Student: The target is a phage gp6-like head-tail connector protein: MAEPNMKNEYSERFDQLRKNRVEMSFHKYGPAKTNFKDKLVDALKTHDLCIEKYKETKNTEYLVDAANYLMFEFMYPQLDGAYFKATDSDESAGTVGEAIGEWGL

The starting nanobody, numbered sequentially like the target, is: QVQLVESGGGLVQAGGSLRLSCAASGLTSELKAMAWFRRAPGKEREFVAAIILNDGNTYYADSVKGRFTISRDHAKNTVSLQMNSLRPEDTAVYYCAATRLGIFLNVDRLEDYDYWGQGTRVTVSA

Co-folded model of the target and the binder:
């Protein structure tokens, strides 16, 4: 069985672009915690708008922004009843966050 | 659905002042920012000024900073552009624009704006 080539399966450039956009947003529009925990910005609705903008313009920067909205919904869920439960089975291995952090991700 | 209608354009002498207004109607509660762009004859649209609707923060193109002021009258759903010390190079059609994009908005990027007015002409004579 061939092992995955992580350069083909993961993009550190995409991650760095996401971080750069978050830093810009912090300085221009304030902390993400305030904007999403206090529900000043609807994360999922604005994610969908970014997807629309990507389809219209083909500019992949909108995908970077869309991914950040998903991250903020994960961090500060606005959907009532949201929770995280990792898959924990041999067929679909889920990993708790501290285990992933131990691998240096 | 949002409609934007500009008003206040006209002919003015260099050094004079003019106030543009943009009235927004429709589903305006979803708007996060409004801006003015302009198109000079033979040129492409360029950014002039923007205002972030929830906190009132403003942004200006370098060419207009100190001369133009963008402001919002929340009670009237109106954004205004006060233009002072006008120059012949300010001659353009001025467009009002609005966006639903929030914290990743690039205020000077045309593609980030969802709604556009039809424009109002400003002519500055020497």

Everything said here about structures and binding comes from computation, not measurement.

Can you tell me whether F104L+L105P+N106D damages the interface?

Tutor: Yes, predicted binding suffers greatly. In the binder's CDR3 loop, Phe104 lies against target residues including Val22, Tyr69 and Phe72, while Asn106 hydrogen-bonds to the target's Arg21 and Glu61. Leucine may fill the ring's space poorly, but the variant has no reliable placement to check. The starting design remains our reference.

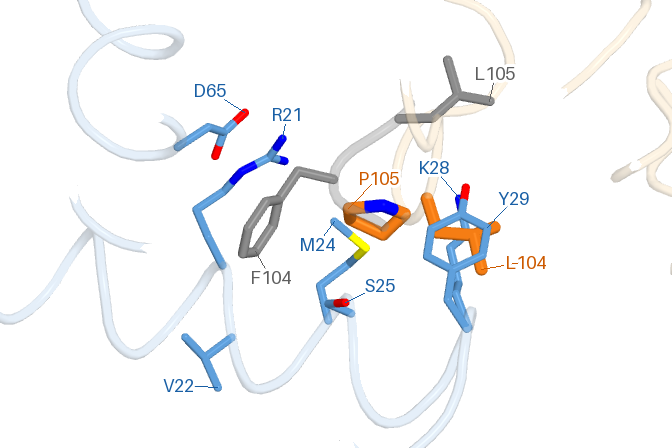
F104L+L105P laid onto the earlier pose, with old side chains gray, new ones orange, and target residues including Arg21, Val22 and Tyr29 blue. The close-ups each come from a single predicted structure, whose polar contacts are dashed; some don't hold up in repeat predictions, and the text doesn't count them.

Student: Does K32V+F104W+D112N weaken or strengthen binding?

Tutor: It weakens predicted binding. The binder's Lys32 only grazes target Leu40, whereas its Asp112 hydrogen-bonds to target Tyr62 and its Phe104 is closely surrounded. Tryptophan may be too bulky there, though the new contacts are uncertain.

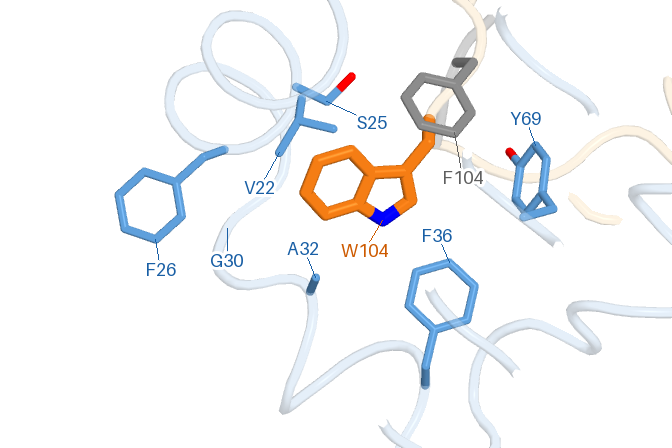
F104W near target Val22, Ser25 and Tyr69.

Student: If I103L+N106T+Y113F were the only difference from the reference, would binding remain the same?

Tutor: Yes, it is predicted to stay about level, so the reference stands. Binder Ile103 touches the target's Tyr29, Asn35, Phe36, Tyr69 and Phe72; leucine keeps only Tyr29. Binder Thr106 trades hydrogen bonds with target Arg21 and Glu61 for a backbone bond to Tyr29, and position 113 stays peripheral. Gains elsewhere, including a salt bridge from binder Arg109 to target Asp65, may compensate.

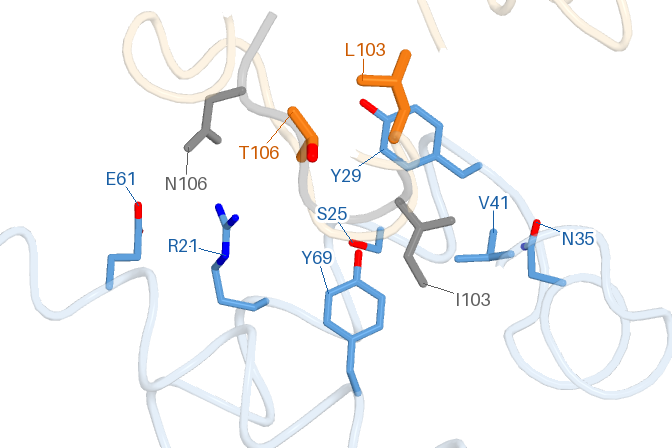
I103L+N106T near target Arg21, Tyr29 and Glu61.

Student: Does Y59P+G102S+D114G reduce the binder's affinity?

Tutor: Yes, predicted affinity falls sharply, and no dependable pose emerges. Removing binder Asp114 takes away the charge that pairs with target Lys53. The binder's Tyr59 and Gly102 make little contact, but proline and serine could disturb the backbone there.

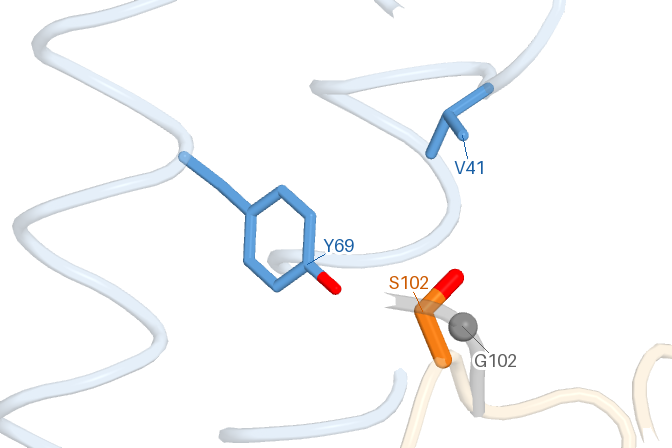
G102S laid onto the earlier pose, beside target Val41 and Tyr69.

Student: Predict the direction in which I52A+I103L+L110A shifts affinity.

Tutor: Downward; affinity is expected to drop. The binder's Ile52 and Ile103 both rest against target Tyr29, while its Leu110 has no lasting contact. Alanine at 52 may leave that ring less covered, but the variant's position is too uncertain to tell.

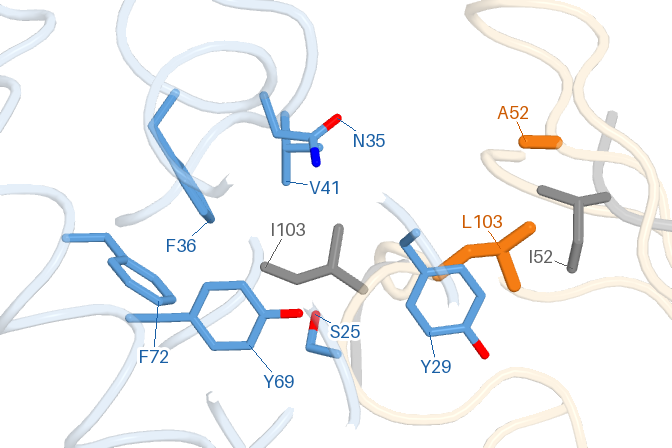
I52A+I103L near target Tyr29, Asn35 and Phe36.

Student: Would Y59G+L101V+G102W damage the interface?

Tutor: Yes, modelled binding suffers badly, with no trustworthy placement. Binder Leu101 makes a hydrophobic contact with target Leu49 that the shorter valine might miss. Tryptophan also demands far more room than binder Gly102, which skims target Tyr29 and Tyr69.

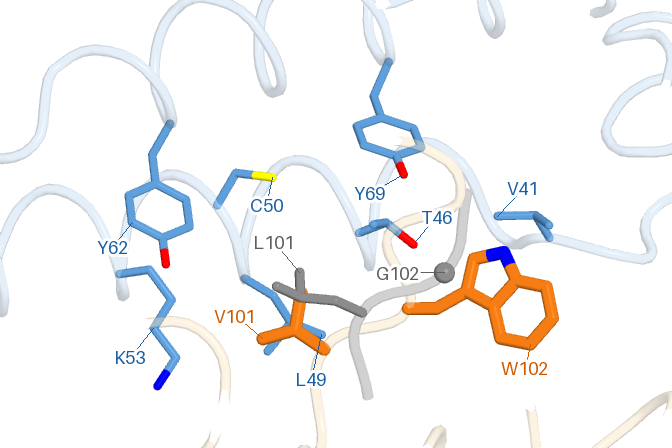
L101V+G102W near target Leu49, Tyr62 and Tyr69.

Student: Is binding weaker or stronger with I103T+F104N+L105I?

Tutor: Much weaker, by prediction. The binder's Ile103 and Phe104 both meet the target's aromatic Tyr69 and Phe72. Making both small and polar plausibly strips the loop of its hydrophobic anchor, although the new contacts are unresolved.

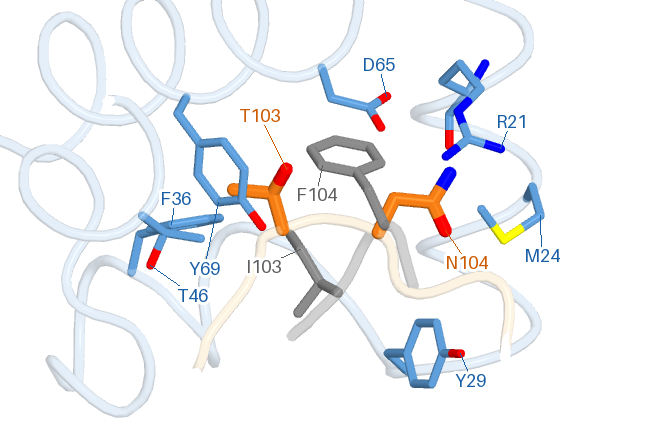
I103T+F104N laid onto the earlier pose, near target Tyr29, Phe36 and Tyr69.

Student: With only E30D+I103L+N106G changed, would binding stay the same?

Tutor: No, it is predicted to decrease. Binder Glu30 forms a salt bridge with target Lys45, which the shorter aspartate may struggle to reach. Glycine at binder 106 offers no side chain to target Arg21 and Glu61. Without a reliable pose, either explanation is tentative.

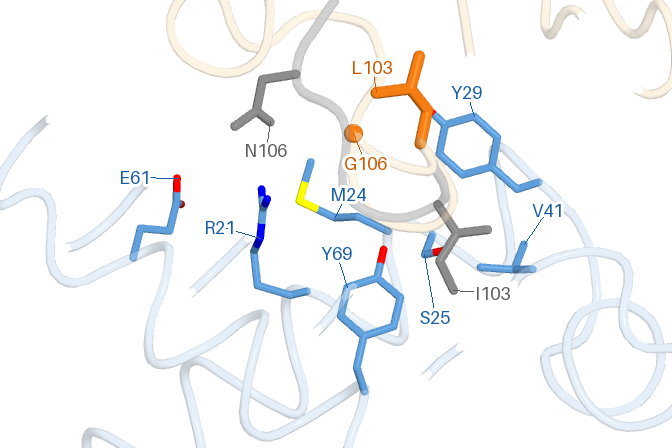
I103L+N106G near target Arg21, Tyr29 and Glu61.

Student: Does N54R+I103F+F104Q reduce affinity?

Tutor: No, it raises predicted affinity greatly, and this variant becomes the reference. Binder Asn54 has no steady partner, but arginine reaches target Leu40 and hydrogen-bonds to Asn35 and the Tyr29 backbone. Binder Phe103 keeps the backbone bond to target Ser25 and settles among Ala32, Asn35, Phe36 and Phe72. Binder Gln104 gives up some of the old ring's packing but hydrogen-bonds to target Asp65, Asn68 and Tyr69. An aromatic anchor beside a polar neighbor seems to suit this patch, though the three replacements share the credit.

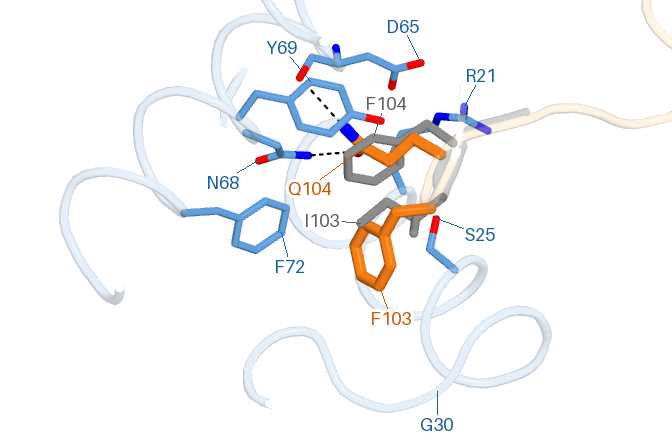
I103F+F104Q near target Ser25, Asp65, Asn68 and Phe72.

Student: Which way does F103I+Q104F+N106F shift affinity?

Tutor: Steeply downward, in the prediction. Binder Ile103 lacks the ring's contacts with target Ala32 and Phe72, and binder Phe104 cannot make glutamine's hydrogen bonds to target Asp65 and Asn68. At binder 106, hydrogen bonds to target Arg21 and Glu61 give way to packing against Arg21 and Met24. Hydrophobic surface seems a poor substitute for these polar contacts.

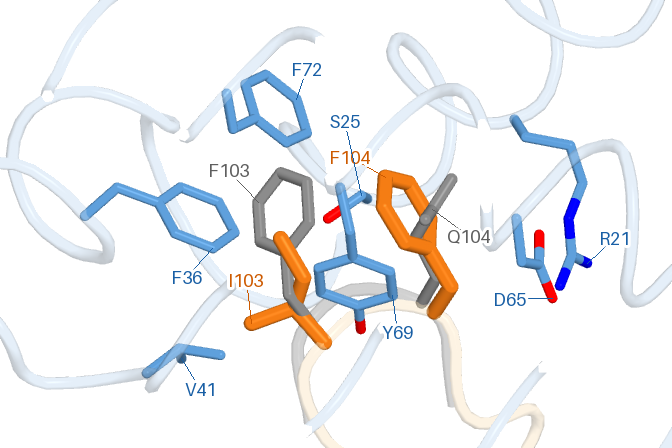
F103I+Q104F near target Phe36, Asp65 and Phe72.

Student: Can you say whether F103Y+L105I+Y113N harms the interface?

Tutor: Yes, predicted binding suffers severely, and the pose becomes uncertain. Tyrosine adds a hydroxyl where binder Phe103 meets target Ala32, Phe36 and Phe72, possibly burying it without a partner. Isoleucine could also disturb the contact between binder Leu105 and target Tyr29, while binder Tyr113 only brushes target Lys53.

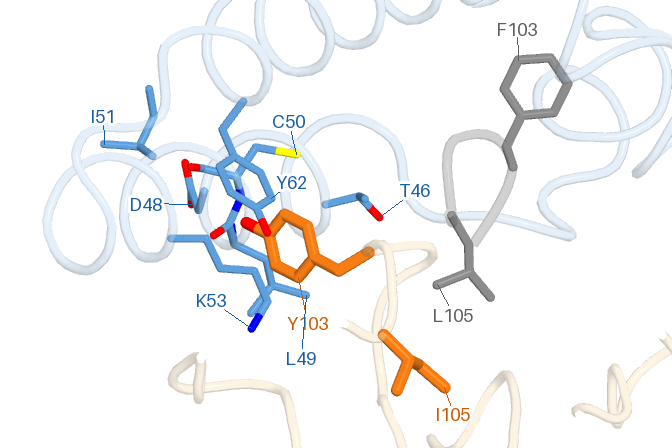
F103Y+L105I laid onto the earlier pose, with target Leu49, Lys53 and Tyr62.

Student: Does Y59F+G102S+Y113R weaken or strengthen binding?

Tutor: It greatly weakens modelled binding. In this reference, binder Tyr59 hydrogen-bonds to the backbone of target Lys28, and phenylalanine lacks the hydroxyl for that. Binder Gly102 makes a backbone bond to target Tyr69 that serine might distort. No clear pose confirms either idea.

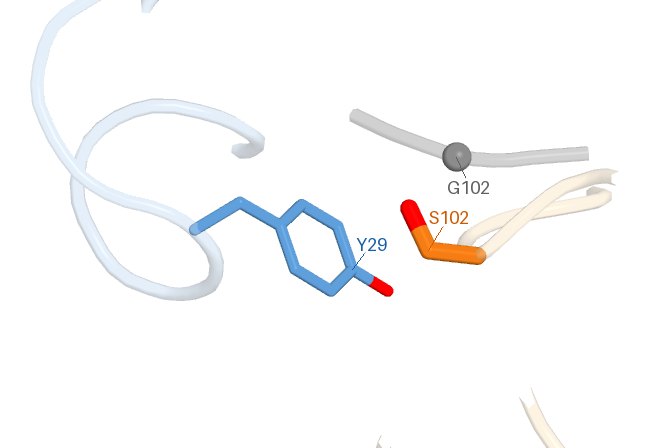
G102S laid onto the earlier pose, beside target Tyr29.

Student: If L105P+N106D+E111A were the only difference, would binding be unchanged?

Tutor: No, it is predicted to increase, making this the new reference. Where binder Leu105 meets target Tyr29, proline lies against Arg21 and Met24, with a backbone bond to Lys28. Binder Asp106 forms a salt bridge with target Arg21, though near the like-charged Glu61. Binder Ala111 keeps the backbone bond to target Lys53 and touches Tyr62. L105P+N106D fares badly alongside F104L in the starting design, so its surroundings probably matter.

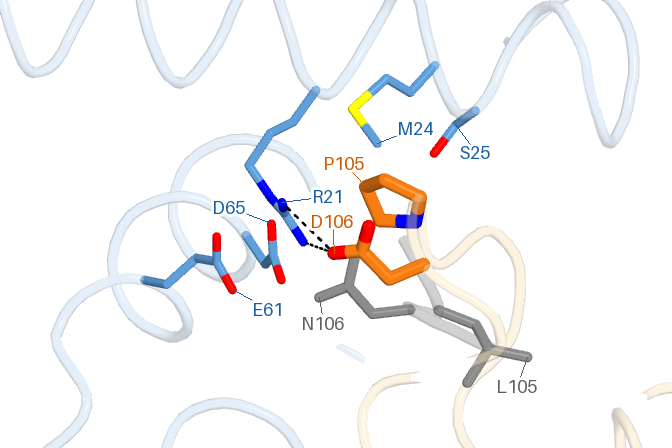
L105P+N106D near target Arg21, Met24 and Glu61, with the old binder laid onto the new pose.

Student: Does I52Y+D55N+D106Q lower affinity?

Tutor: No, it raises computed affinity, and the variant is carried forward as the reference. Binder Gln106 exchanges the salt bridge for a hydrogen bond to target Arg21 and touches Met24; being neutral, it may relieve repulsion from target Glu61. Binder Tyr52 still leans on target Tyr29, and binder Asn55 stays marginal. Nearby, the binder's Asn57 and Tyr59 gain hydrogen bonds to the target's Lys28 backbone, although its Arg54 and Gln104 lose some contacts.

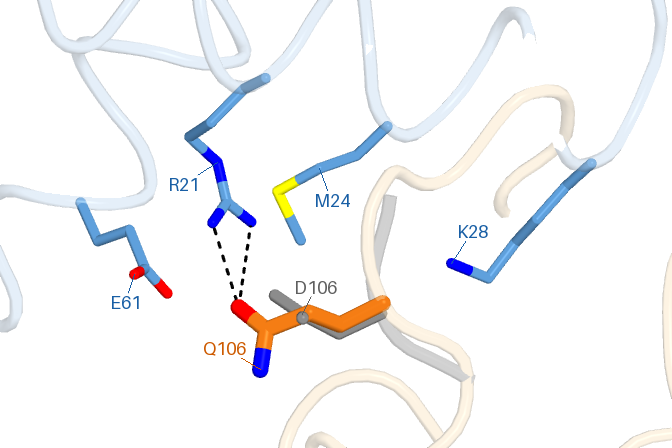
D106Q near target Arg21, Met24 and Glu61.

Student: Predict how R54N+F103L+P105L moves affinity.

Tutor: Downward; a large drop is expected. Binder Leu103 misses target Ala32 and Phe72, and binder Leu105 merely grazes target Arg21, losing proline's other contacts. Binder Asn54 meets target Tyr29 instead of Leu40. The CDR3 loop appears to fit less snugly.

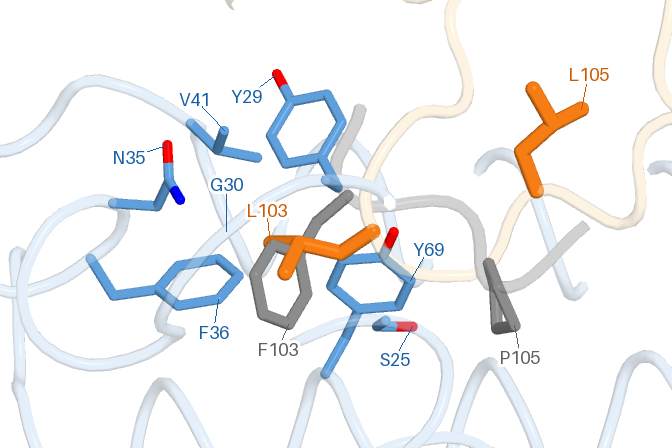
F103L+P105L near target Ser25, Tyr29 and Phe36.

Student: Does R54N+F103L+Q106P damage the interface?

Tutor: Yes, predicted binding suffers heavily. Binder Asn54 again loses target Leu40, and binder Leu103 loses target Ser25, Ala32, Phe36, Tyr69 and Phe72. Binder Pro106 touches target Arg21 without glutamine's hydrogen bond. The recurring R54N+F103L pair is suspect, but neither replacement is isolated.

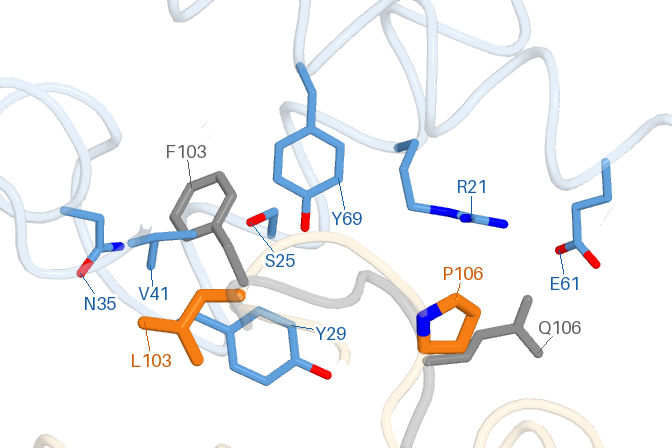
F103L+Q106P near target Arg21, Tyr29 and Asn35.

Student: Does R54D+R100L+R109L make binding weaker or stronger?

Tutor: Far weaker, in the prediction, with no credible placement. Binder Arg109 forms salt bridges with target Glu61 and Asp65 and a hydrogen bond to Tyr62, none of which leucine's side chain can supply. That is a plausible cause, though the binder's Arg54 and Arg100 also touch target Leu40 and Leu49, respectively.

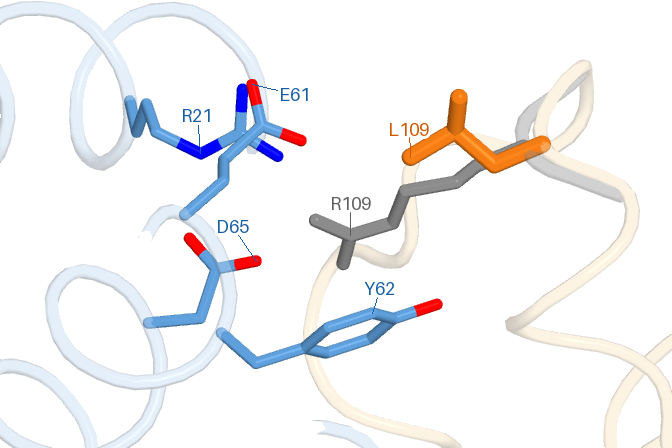
R109L laid onto the earlier pose, near target Glu61, Tyr62 and Asp65.

Student: Would binding remain the same with just N57W+G102F+D112L?

Tutor: No, it is predicted to decrease greatly. The binder loses the side chains that hydrogen-bond to the target's Lys28 backbone and Tyr62. A ring at binder 102 may also crowd the backbone bond to target Tyr69, though the new arrangement is unclear.

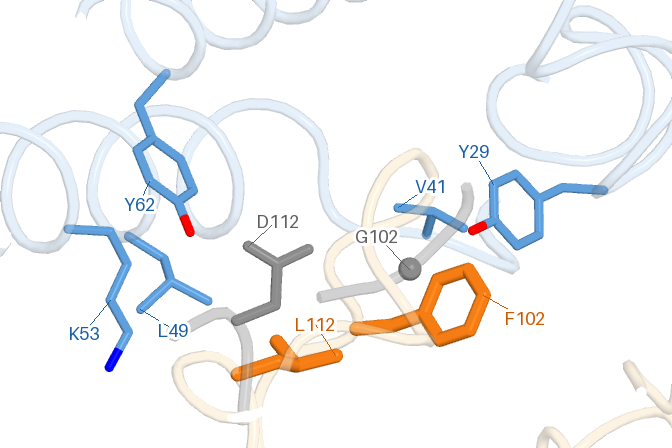
G102F+D112L near target Tyr29, Leu49 and Tyr62.

Student: Which design comes out best overall?

Tutor: The one carrying I52Y+N54R+D55N+I103F+F104Q+L105P+N106Q+E111A. It is predicted to bind far better than the start, with a confidently modelled interface.

Its sequence is: QVQLVESGGGLVQAGGSLRLSCAASGLTSELKAMAWFRRAPGKEREFVAAIYLRNGNTYYADSVKGRFTISRDHAKNTVSLQMNSLRPEDTAVYYCAATRLGFQPQVDRLADYDYWGQGTRVTVSA

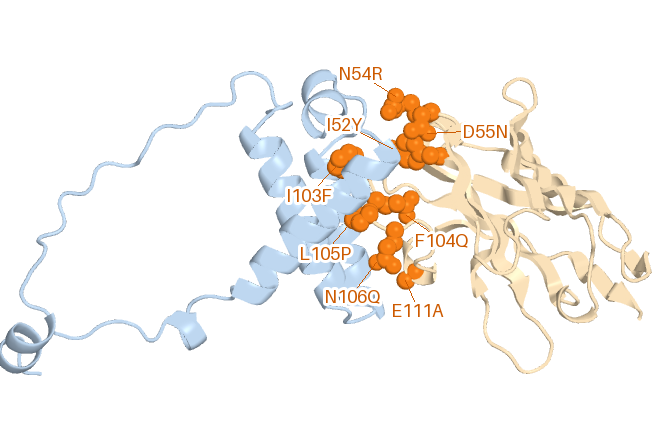
The final complex, with the target pale blue, the binder pale orange, and side chains that differ from the start as orange spheres.

Student: What does this target want from a binder?

Tutor: The replacements come in groups, so single-position preferences are inferences. The predictions favor a CDR3 anchored by Phe103 among the target's Tyr29, Ala32, Phe36 and Phe72. Around that anchor they favor glycine at binder 102, polar glutamine at 104, proline at 105, and a neutral hydrogen-bonding glutamine at 106 facing target Arg21.

They also favor keeping binder Arg109 against target Glu61 and Asp65, binder Asp112 and Asp114 against target Tyr62 and Lys53, and binder Arg100 and Leu101 against target Leu49. In CDR2, aromatic Tyr52 and long Arg54 cover target Tyr29 and Leu40, while the binder's Asn57 and Tyr59 hydrogen-bond to the target's Lys28 backbone.

The predictions disfavor variants that add a side chain at binder 102, exchange Phe103 for an aliphatic residue or tyrosine, or strip away those salt bridges and hydrogen bonds.